The target is a putative ester cyclase from Actinomycetes.

Target sequence: MTMGNDPGALASAILKVYESGDIARVDDLISPDLIDHNQPLGTASGIDAVRVLVGAVKEGFSDTRIEEIFQGLTTDGWVVSQWRMTGVHTGDWFGTPATGRSVSFTGIDLWRAADGKMVEVRHAEDLLQLQAQLTA

Starting minibinder sequence: MRELTTEESLKFHLARQVMRELGYSEEDAQELARQVKSGELNAKEFNEKLREINAEYGRKLAQ

Every structure and binding outcome here is a computed prediction rather than a measurement.

## His13Glu and Tyr57Trp

In the starting binder, our first reference, His13 in helix 1 touches target Pro40, and Tyr57 in helix 3 rests on target Gln131 and Ala132. How do His13Glu and Tyr57Trp together affect the favourability of binding?

It is predicted to stay about the same, so the reference stands. Both positions keep their partners, Glu13 adds target Leu41, and contacts appear elsewhere, without evident benefit. The mutations could each be neutral or could cancel out.

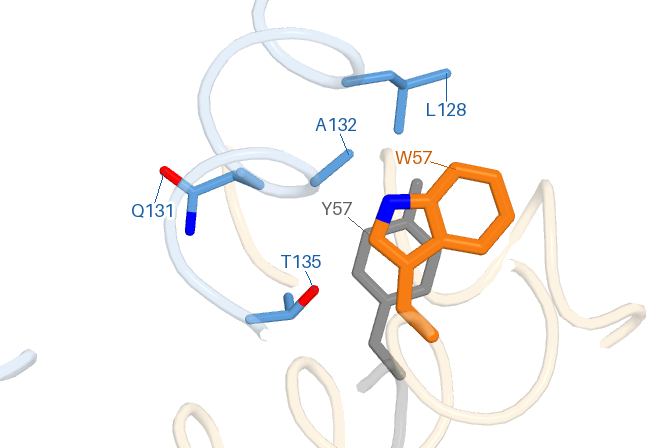
Tyr57Trp, with the old side chain gray, the new one orange, and target Leu128, Gln131, Ala132 and Thr135 blue. These views use one predicted model apiece and draw its polar contacts as dashes; the text counts only contacts that most of the models share.

## Tyr57Thr

Now take Tyr57Thr alone, replacing the ring that lies on target Gln131 and Ala132. Can you tell me whether this mutant gains or loses affinity?

It loses a great deal of predicted affinity, and no reliable complex emerges. Threonine is probably too short to cover the surface that the ring covers.

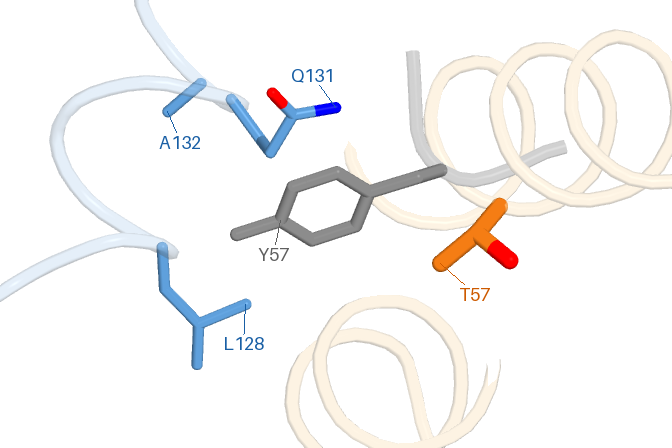
Tyr57Thr laid onto the earlier design's pose, beside target Leu128, Gln131 and Ala132.

## His13Ser

His13Ser shrinks the binder side chain touching target Pro40. Does this mutant retain less affinity than the reference?

No, it is predicted to hold more, and it becomes the reference. Ser13 still touches Pro40, and binder Leu10 joins it there. Binder Ser9 gains a hydrogen bond to the backbone of target Gly42, while binder Tyr57 reaches target Leu128. A smaller residue may let helix 1 settle against the target loop.

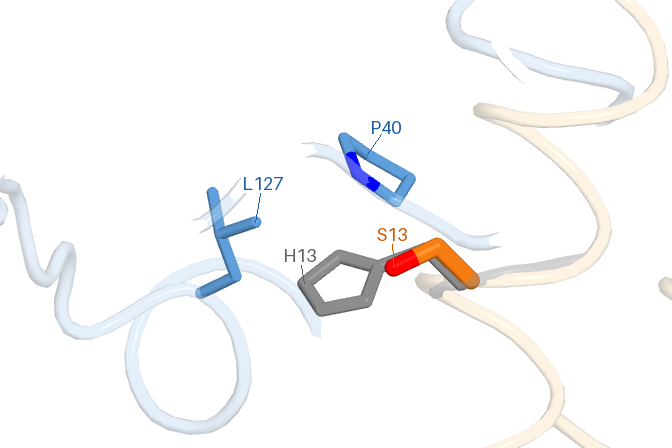
His13Ser with target Pro40 and Leu127.

## Thr6Ser

Binder Thr6 hydrogen-bonds to target Asp48 and nestles against Asp48, Ala49 and Val52. What does Thr6Ser do to the favourability of binding?

It goes down in the prediction. Ser6 keeps the hydrogen bond but loses Val52, and binder Ser9 switches its bond from target Gly42 to Thr43. Threonine's methyl group likely supplies hydrophobic contact that serine cannot.

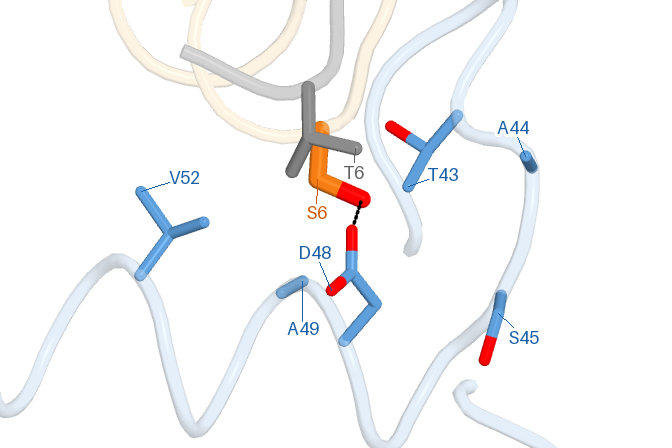
Thr6Ser with target Asp48, Ala49, Val52 and nearby residues.

## Leu50Ala and Arg51Lys

In helix 3, binder Leu50 grazes target Phe94, while binder Arg51 hydrogen-bonds to the backbone of target Gly95 and leans on Pro97. Is affinity gained or lost with Leu50Ala plus Arg51Lys?

Predicted affinity falls sharply, and the binder cannot be placed with confidence. Alanine may weaken the helix's support, or lysine may fail to reproduce arginine's bonding geometry, but the pair does not separate these possibilities.

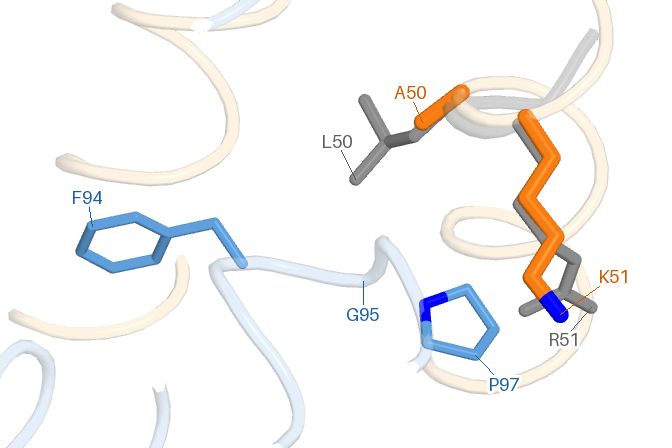
Leu50Ala and Arg51Lys laid onto the earlier pose, near target Phe94, Gly95 and Pro97.

## Lys11Ala and Leu14Ser

Binder Lys11 lies against target Phe94, and binder Leu14 against target Leu127 and Gln131. Does a mutant with Lys11Ala and Leu14Ser retain less affinity than the reference?

Yes, far less is predicted, with no dependable binding pose. Both mutations remove nonpolar surface from helix 1, a plausible cause, though neither can be blamed individually.

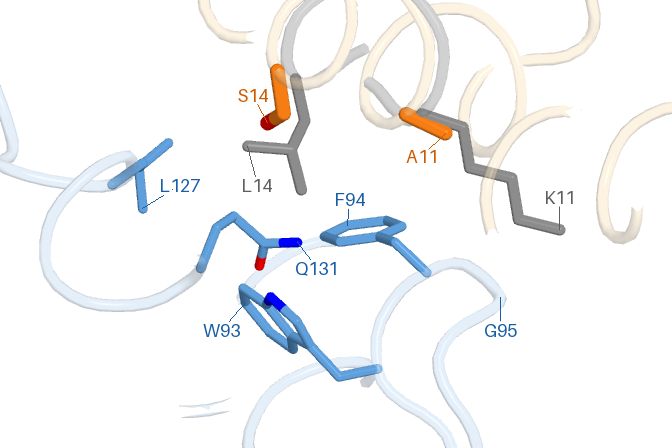
Lys11Ala and Leu14Ser laid onto the earlier pose, near target Phe94, Leu127 and Gln131.

## Lys11Val and Leu14Tyr

Stay with the binder residues facing target Phe94, Leu127 and Gln131. How is the favourability of binding affected by Lys11Val with Leu14Tyr?

It is computed to drop steeply. Val11 keeps Phe94, and Tyr14 even forms hydrogen bonds to target Trp93 and Gln131. However, binder Thr6, Ser9 and Asn54 each lose a hydrogen bond. The new pair may shift the binder, buying local contacts at the expense of the wider fit.

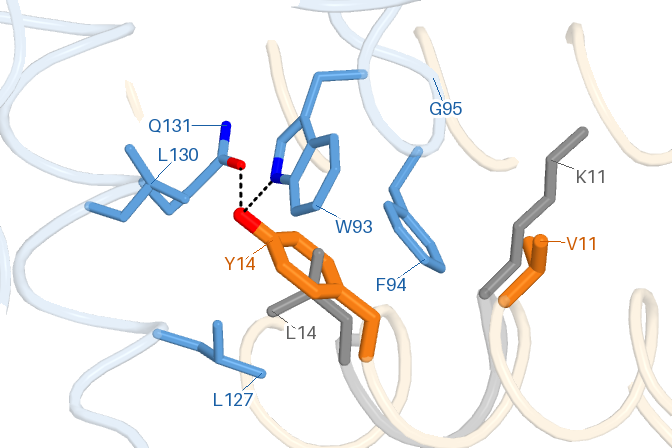
Lys11Val and Leu14Tyr with target Trp93, Phe94, Leu127 and Gln131.

## Asn54Ala

Binder Asn54 bridges target Thr96 and Gln131 with hydrogen bonds. Would you say the Asn54Ala mutant gains or loses affinity?

It loses heavily in the prediction. Ala54 only brushes target Gln131 and Thr135, and binder Leu14 loses Gln131. Alanine can neither make those bonds nor fill much space, and either shortfall could matter.

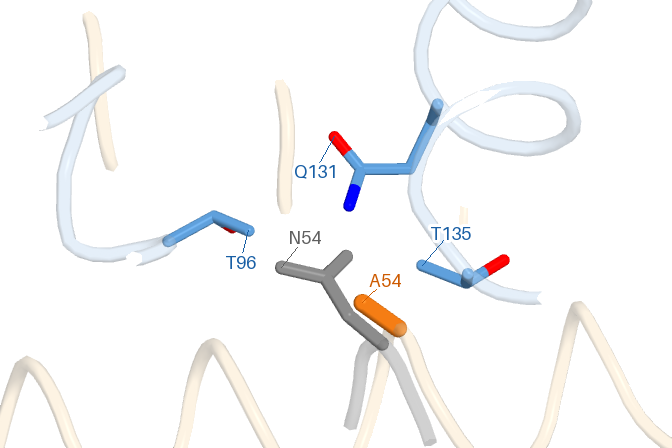
Asn54Ala with target Thr96, Gln131 and Thr135.

## Arg51Asp

Arg51Asp reverses the charge of the binder residue that meets target Gly95 and Pro97. Is this mutant left with less affinity than the reference?

Yes, its modelled affinity is much lower. Asp51 makes only glancing contact with target Phe94 and Gly95, and binder Asn54 loses both hydrogen bonds, although binder Lys11 gains one to the Phe94 backbone. Aspartate lacks arginine's reach and hydrogen-bond donors, which probably loosens helix 3 from this loop.

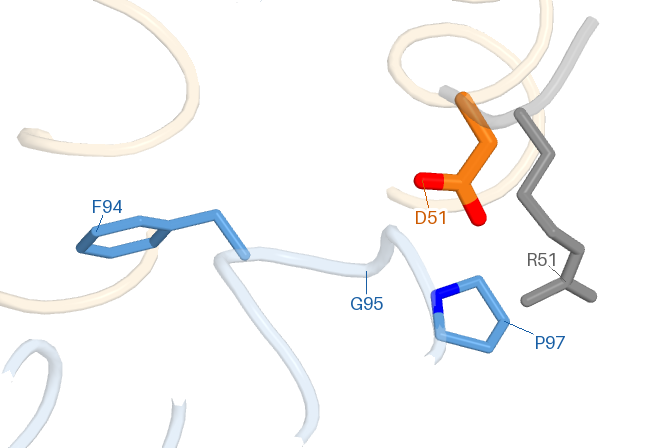
Arg51Asp with target Phe94, Gly95 and Pro97.

## Thr6Tyr

Return to binder Thr6, bonded to target Asp48 and touching Ala49 and Val52. How does Thr6Tyr change the favourability of binding?

It goes far down in the prediction, and no convincing complex forms. Tyrosine still offers a hydroxyl, but at the end of a large ring. Taken with serine's result, this suggests a site closely matched to threonine's size.

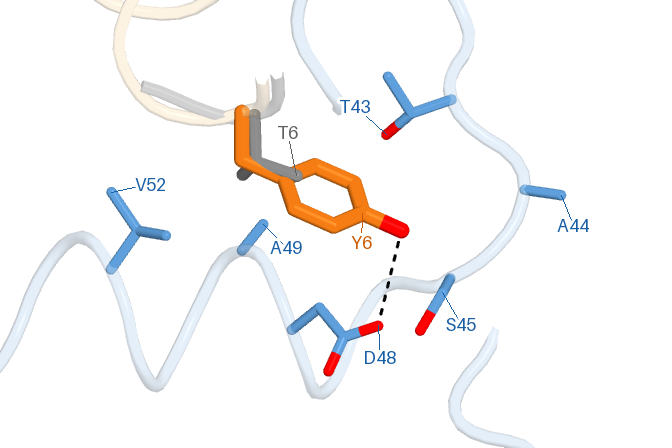
Thr6Tyr with target Asp48, Ala49, Val52 and nearby residues.

## Ser13Phe

The reference's Ser13 sits against target Pro40. Can you tell me whether Ser13Phe gains or loses affinity?

It loses predicted affinity, even though Phe13 keeps Pro40 and adds target Leu127. The contacts do not explain this, but serine has now outperformed two ring-bearing residues here, suggesting a preference for something small.

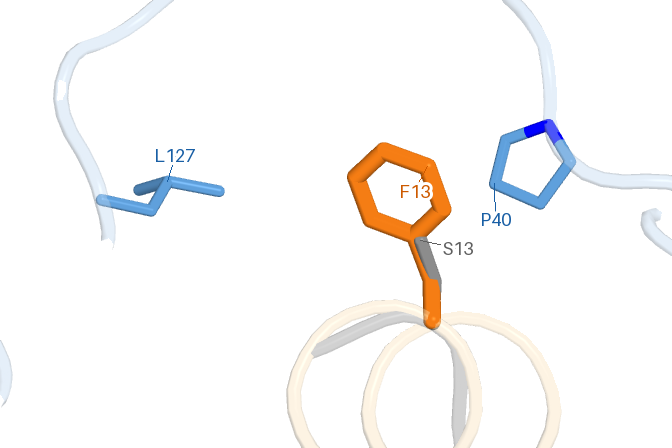
Ser13Phe with target Pro40 and Leu127.

## Ser9Leu

Binder Ser9 hydrogen-bonds to the backbone of target Gly42. Does the Ser9Leu mutant retain less affinity than the reference?

Yes, it is expected to retain less. Leu9 trades that bond for contact with target Leu41, while binder Leu14 and Tyr57 lose target Leu127 and Leu128, respectively. Extra bulk beside the loop may nudge the binder out of position.

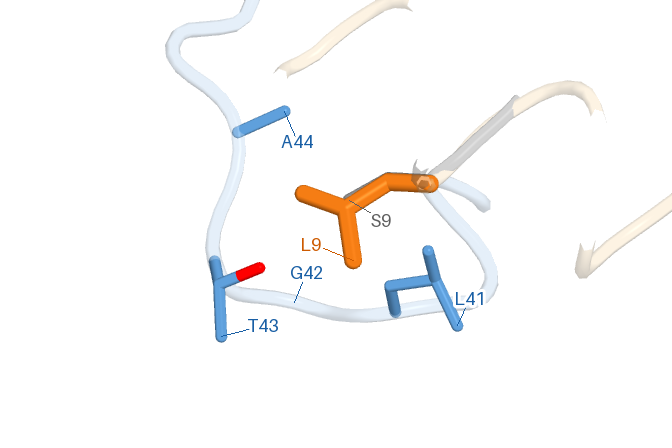
Ser9Leu with target Leu41, Gly42, Thr43 and Ala44.

## Gln17Leu

Binder Gln17 only skims target Leu127 and Leu128. What happens to the favourability of binding with Gln17Leu?

It is predicted to go up, and Leu17 joins Ser13 in a new reference. Leu17 now packs against both target leucines. A nonpolar side chain likely suits this greasy patch better than an amide, which is costly to remove from water.

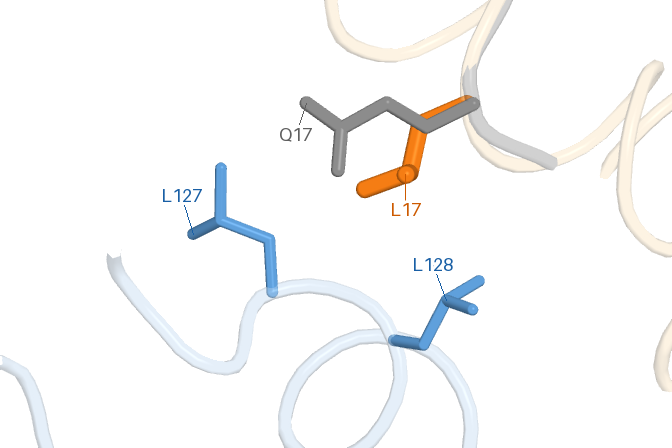
Gln17Leu with target Leu127 and Leu128.

## Leu10Phe

Binder Leu10 contacts target Val52 and Phe94. Does Leu10Phe gain affinity or lose it?

Neither: predicted affinity is about unchanged, and the reference keeps leucine. Phe10 adds target Ala49 and Leu53, but binder Asn54 loses its hydrogen bond to target Gln131. The site seems to accept either hydrophobic residue, perhaps because gains and losses balance.

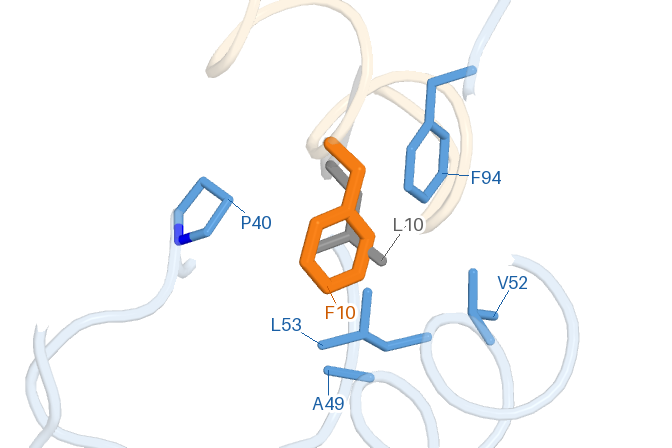
Leu10Phe with target Pro40, Ala49, Val52, Leu53 and Phe94.

## Lys11Met

Lys11Met removes the charge from the binder side chain lying on target Phe94. Does this mutant hold less affinity than the reference?

Yes, it is computed to hold less. Met11 still touches Phe94, so the contacts offer no explanation. Lysine's charge may help, perhaps by attracting the aromatic ring.

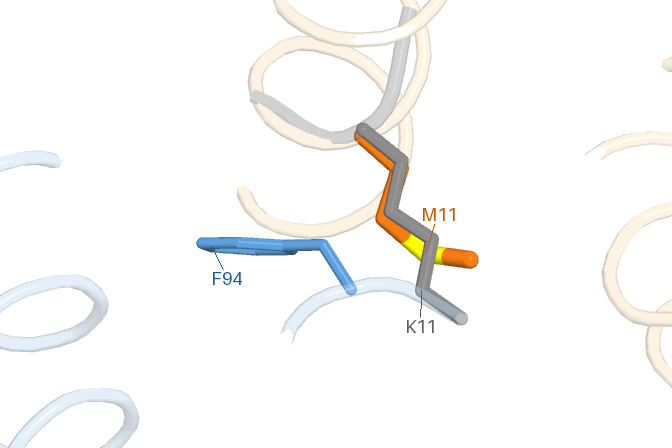
Lys11Met with target Phe94.

## Lys11Tyr and Tyr57Leu

Binder Lys11 meets target Phe94, while binder Tyr57 covers target Leu128, Gln131 and Ala132. How do Lys11Tyr and Tyr57Leu affect the favourability of binding?

It falls greatly in the prediction, leaving no trustworthy pose. Losing the lysine or the ring at 57 could be responsible, as earlier single mutations suggest, but their shares are unknown.

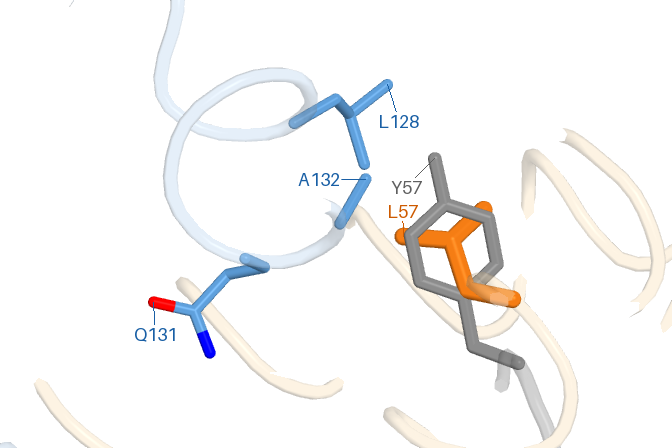
Tyr57Leu with target Leu128, Gln131 and Ala132.

## Asn54Tyr and Tyr57Phe

Binder Asn54 hydrogen-bonds to target Thr96 and Gln131, and binder Tyr57 spans target Leu128, Gln131 and Ala132. Would you expect Asn54Tyr with Tyr57Phe to gain or lose affinity?

The mutant gains predicted affinity, and both mutations enter the reference. Tyr54 lacks those hydrogen bonds and lightly touches target Phe94, Thr96, Gln131 and Thr135. Phe57 keeps Gln131 and Ala132 but loses Leu128. These contacts do not account for the gain, and neither mutation earns the credit alone. Tyrosine might fill space at 54 that alanine leaves empty.

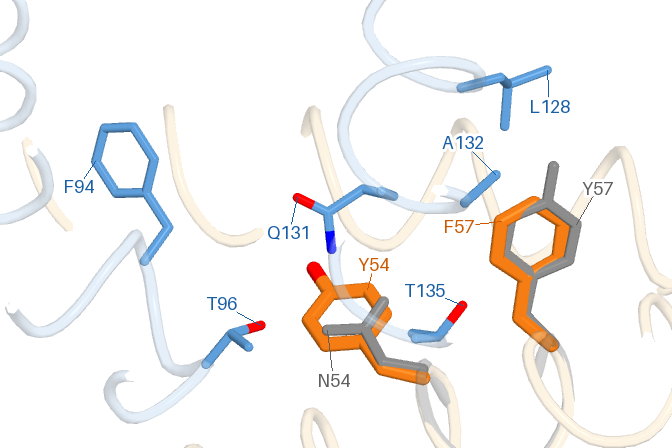
Asn54Tyr and Tyr57Phe with target Phe94, Thr96, Leu128, Gln131, Ala132 and Thr135.

## Ser9Leu and Glu21Trp

Binder Ser9 now just grazes the target loop from Pro40 to Thr43, and binder Glu21 rests on target Leu128. Does Ser9Leu with Glu21Trp retain less affinity than the reference?

Yes, far less by prediction, with no reliable placement on the target. Ser9Leu is unfavourable alone in an earlier reference, and tryptophan may add crowding, though its effect is not isolated.

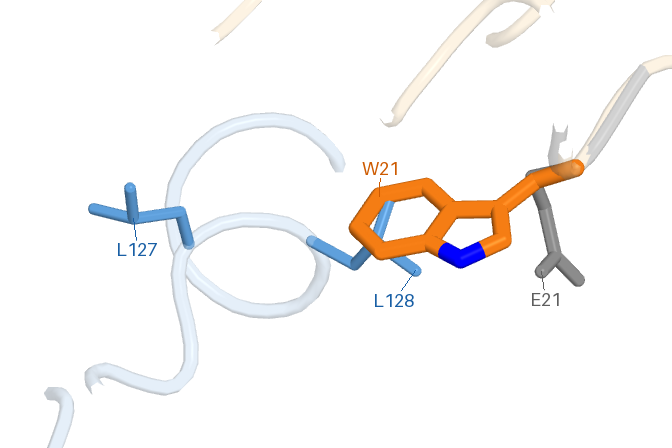
Glu21Trp laid onto the earlier pose, beside target Leu127 and Leu128.

## What this target wants

The best design carries His13Ser, Gln17Leu, Asn54Tyr and Tyr57Phe. Its interface is confidently modelled, and it is predicted to bind far better than the start.

Final sequence: MRELTTEESLKFSLARLVMRELGYSEEDAQELARQVKSGELNAKEFNEKLREIYAEFGRKLAQ

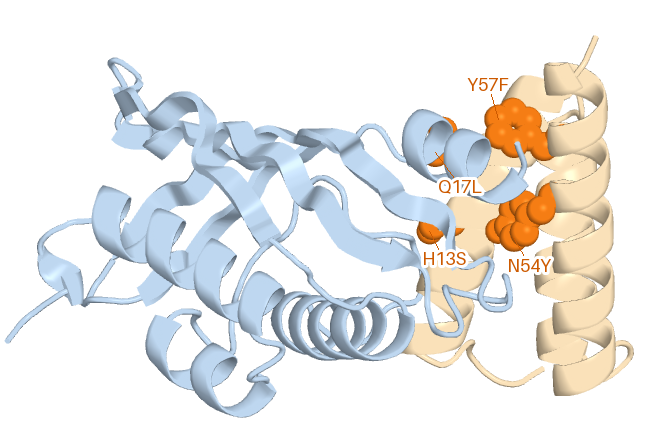
The final complex, with the target pale blue, the binder pale orange and side chains that differ from the start as orange spheres.

Along binder helix 1, the predictions favour a hydrophobic stripe: leucine or phenylalanine at 10 against target Val52 and Phe94, and leucines at 14 and 17 over the patch around target Leu127 and Leu128. Around that stripe, they favour binder Thr6 for its hydroxyl and methyl against target Asp48 and Val52, small serines at 9 and 13 beside the target's Pro40 loop, and lysine at 11 against target Phe94.

Along binder helix 3, they favour arginine at 51 beside target Pro97, and an aromatic ring at 57 on target Gln131 and Ala132. Position 54 does well with asparagine, and better as tyrosine paired with binder Phe57.

The predictions argue against bulk at binder positions 6, 9 and 13, short replacements at 51, 54 and 57, and replacing Lys11 and Leu14 together. They also caution against trusting added contacts alone, since a side chain can touch more of the target while the binder as a whole is predicted to bind less well.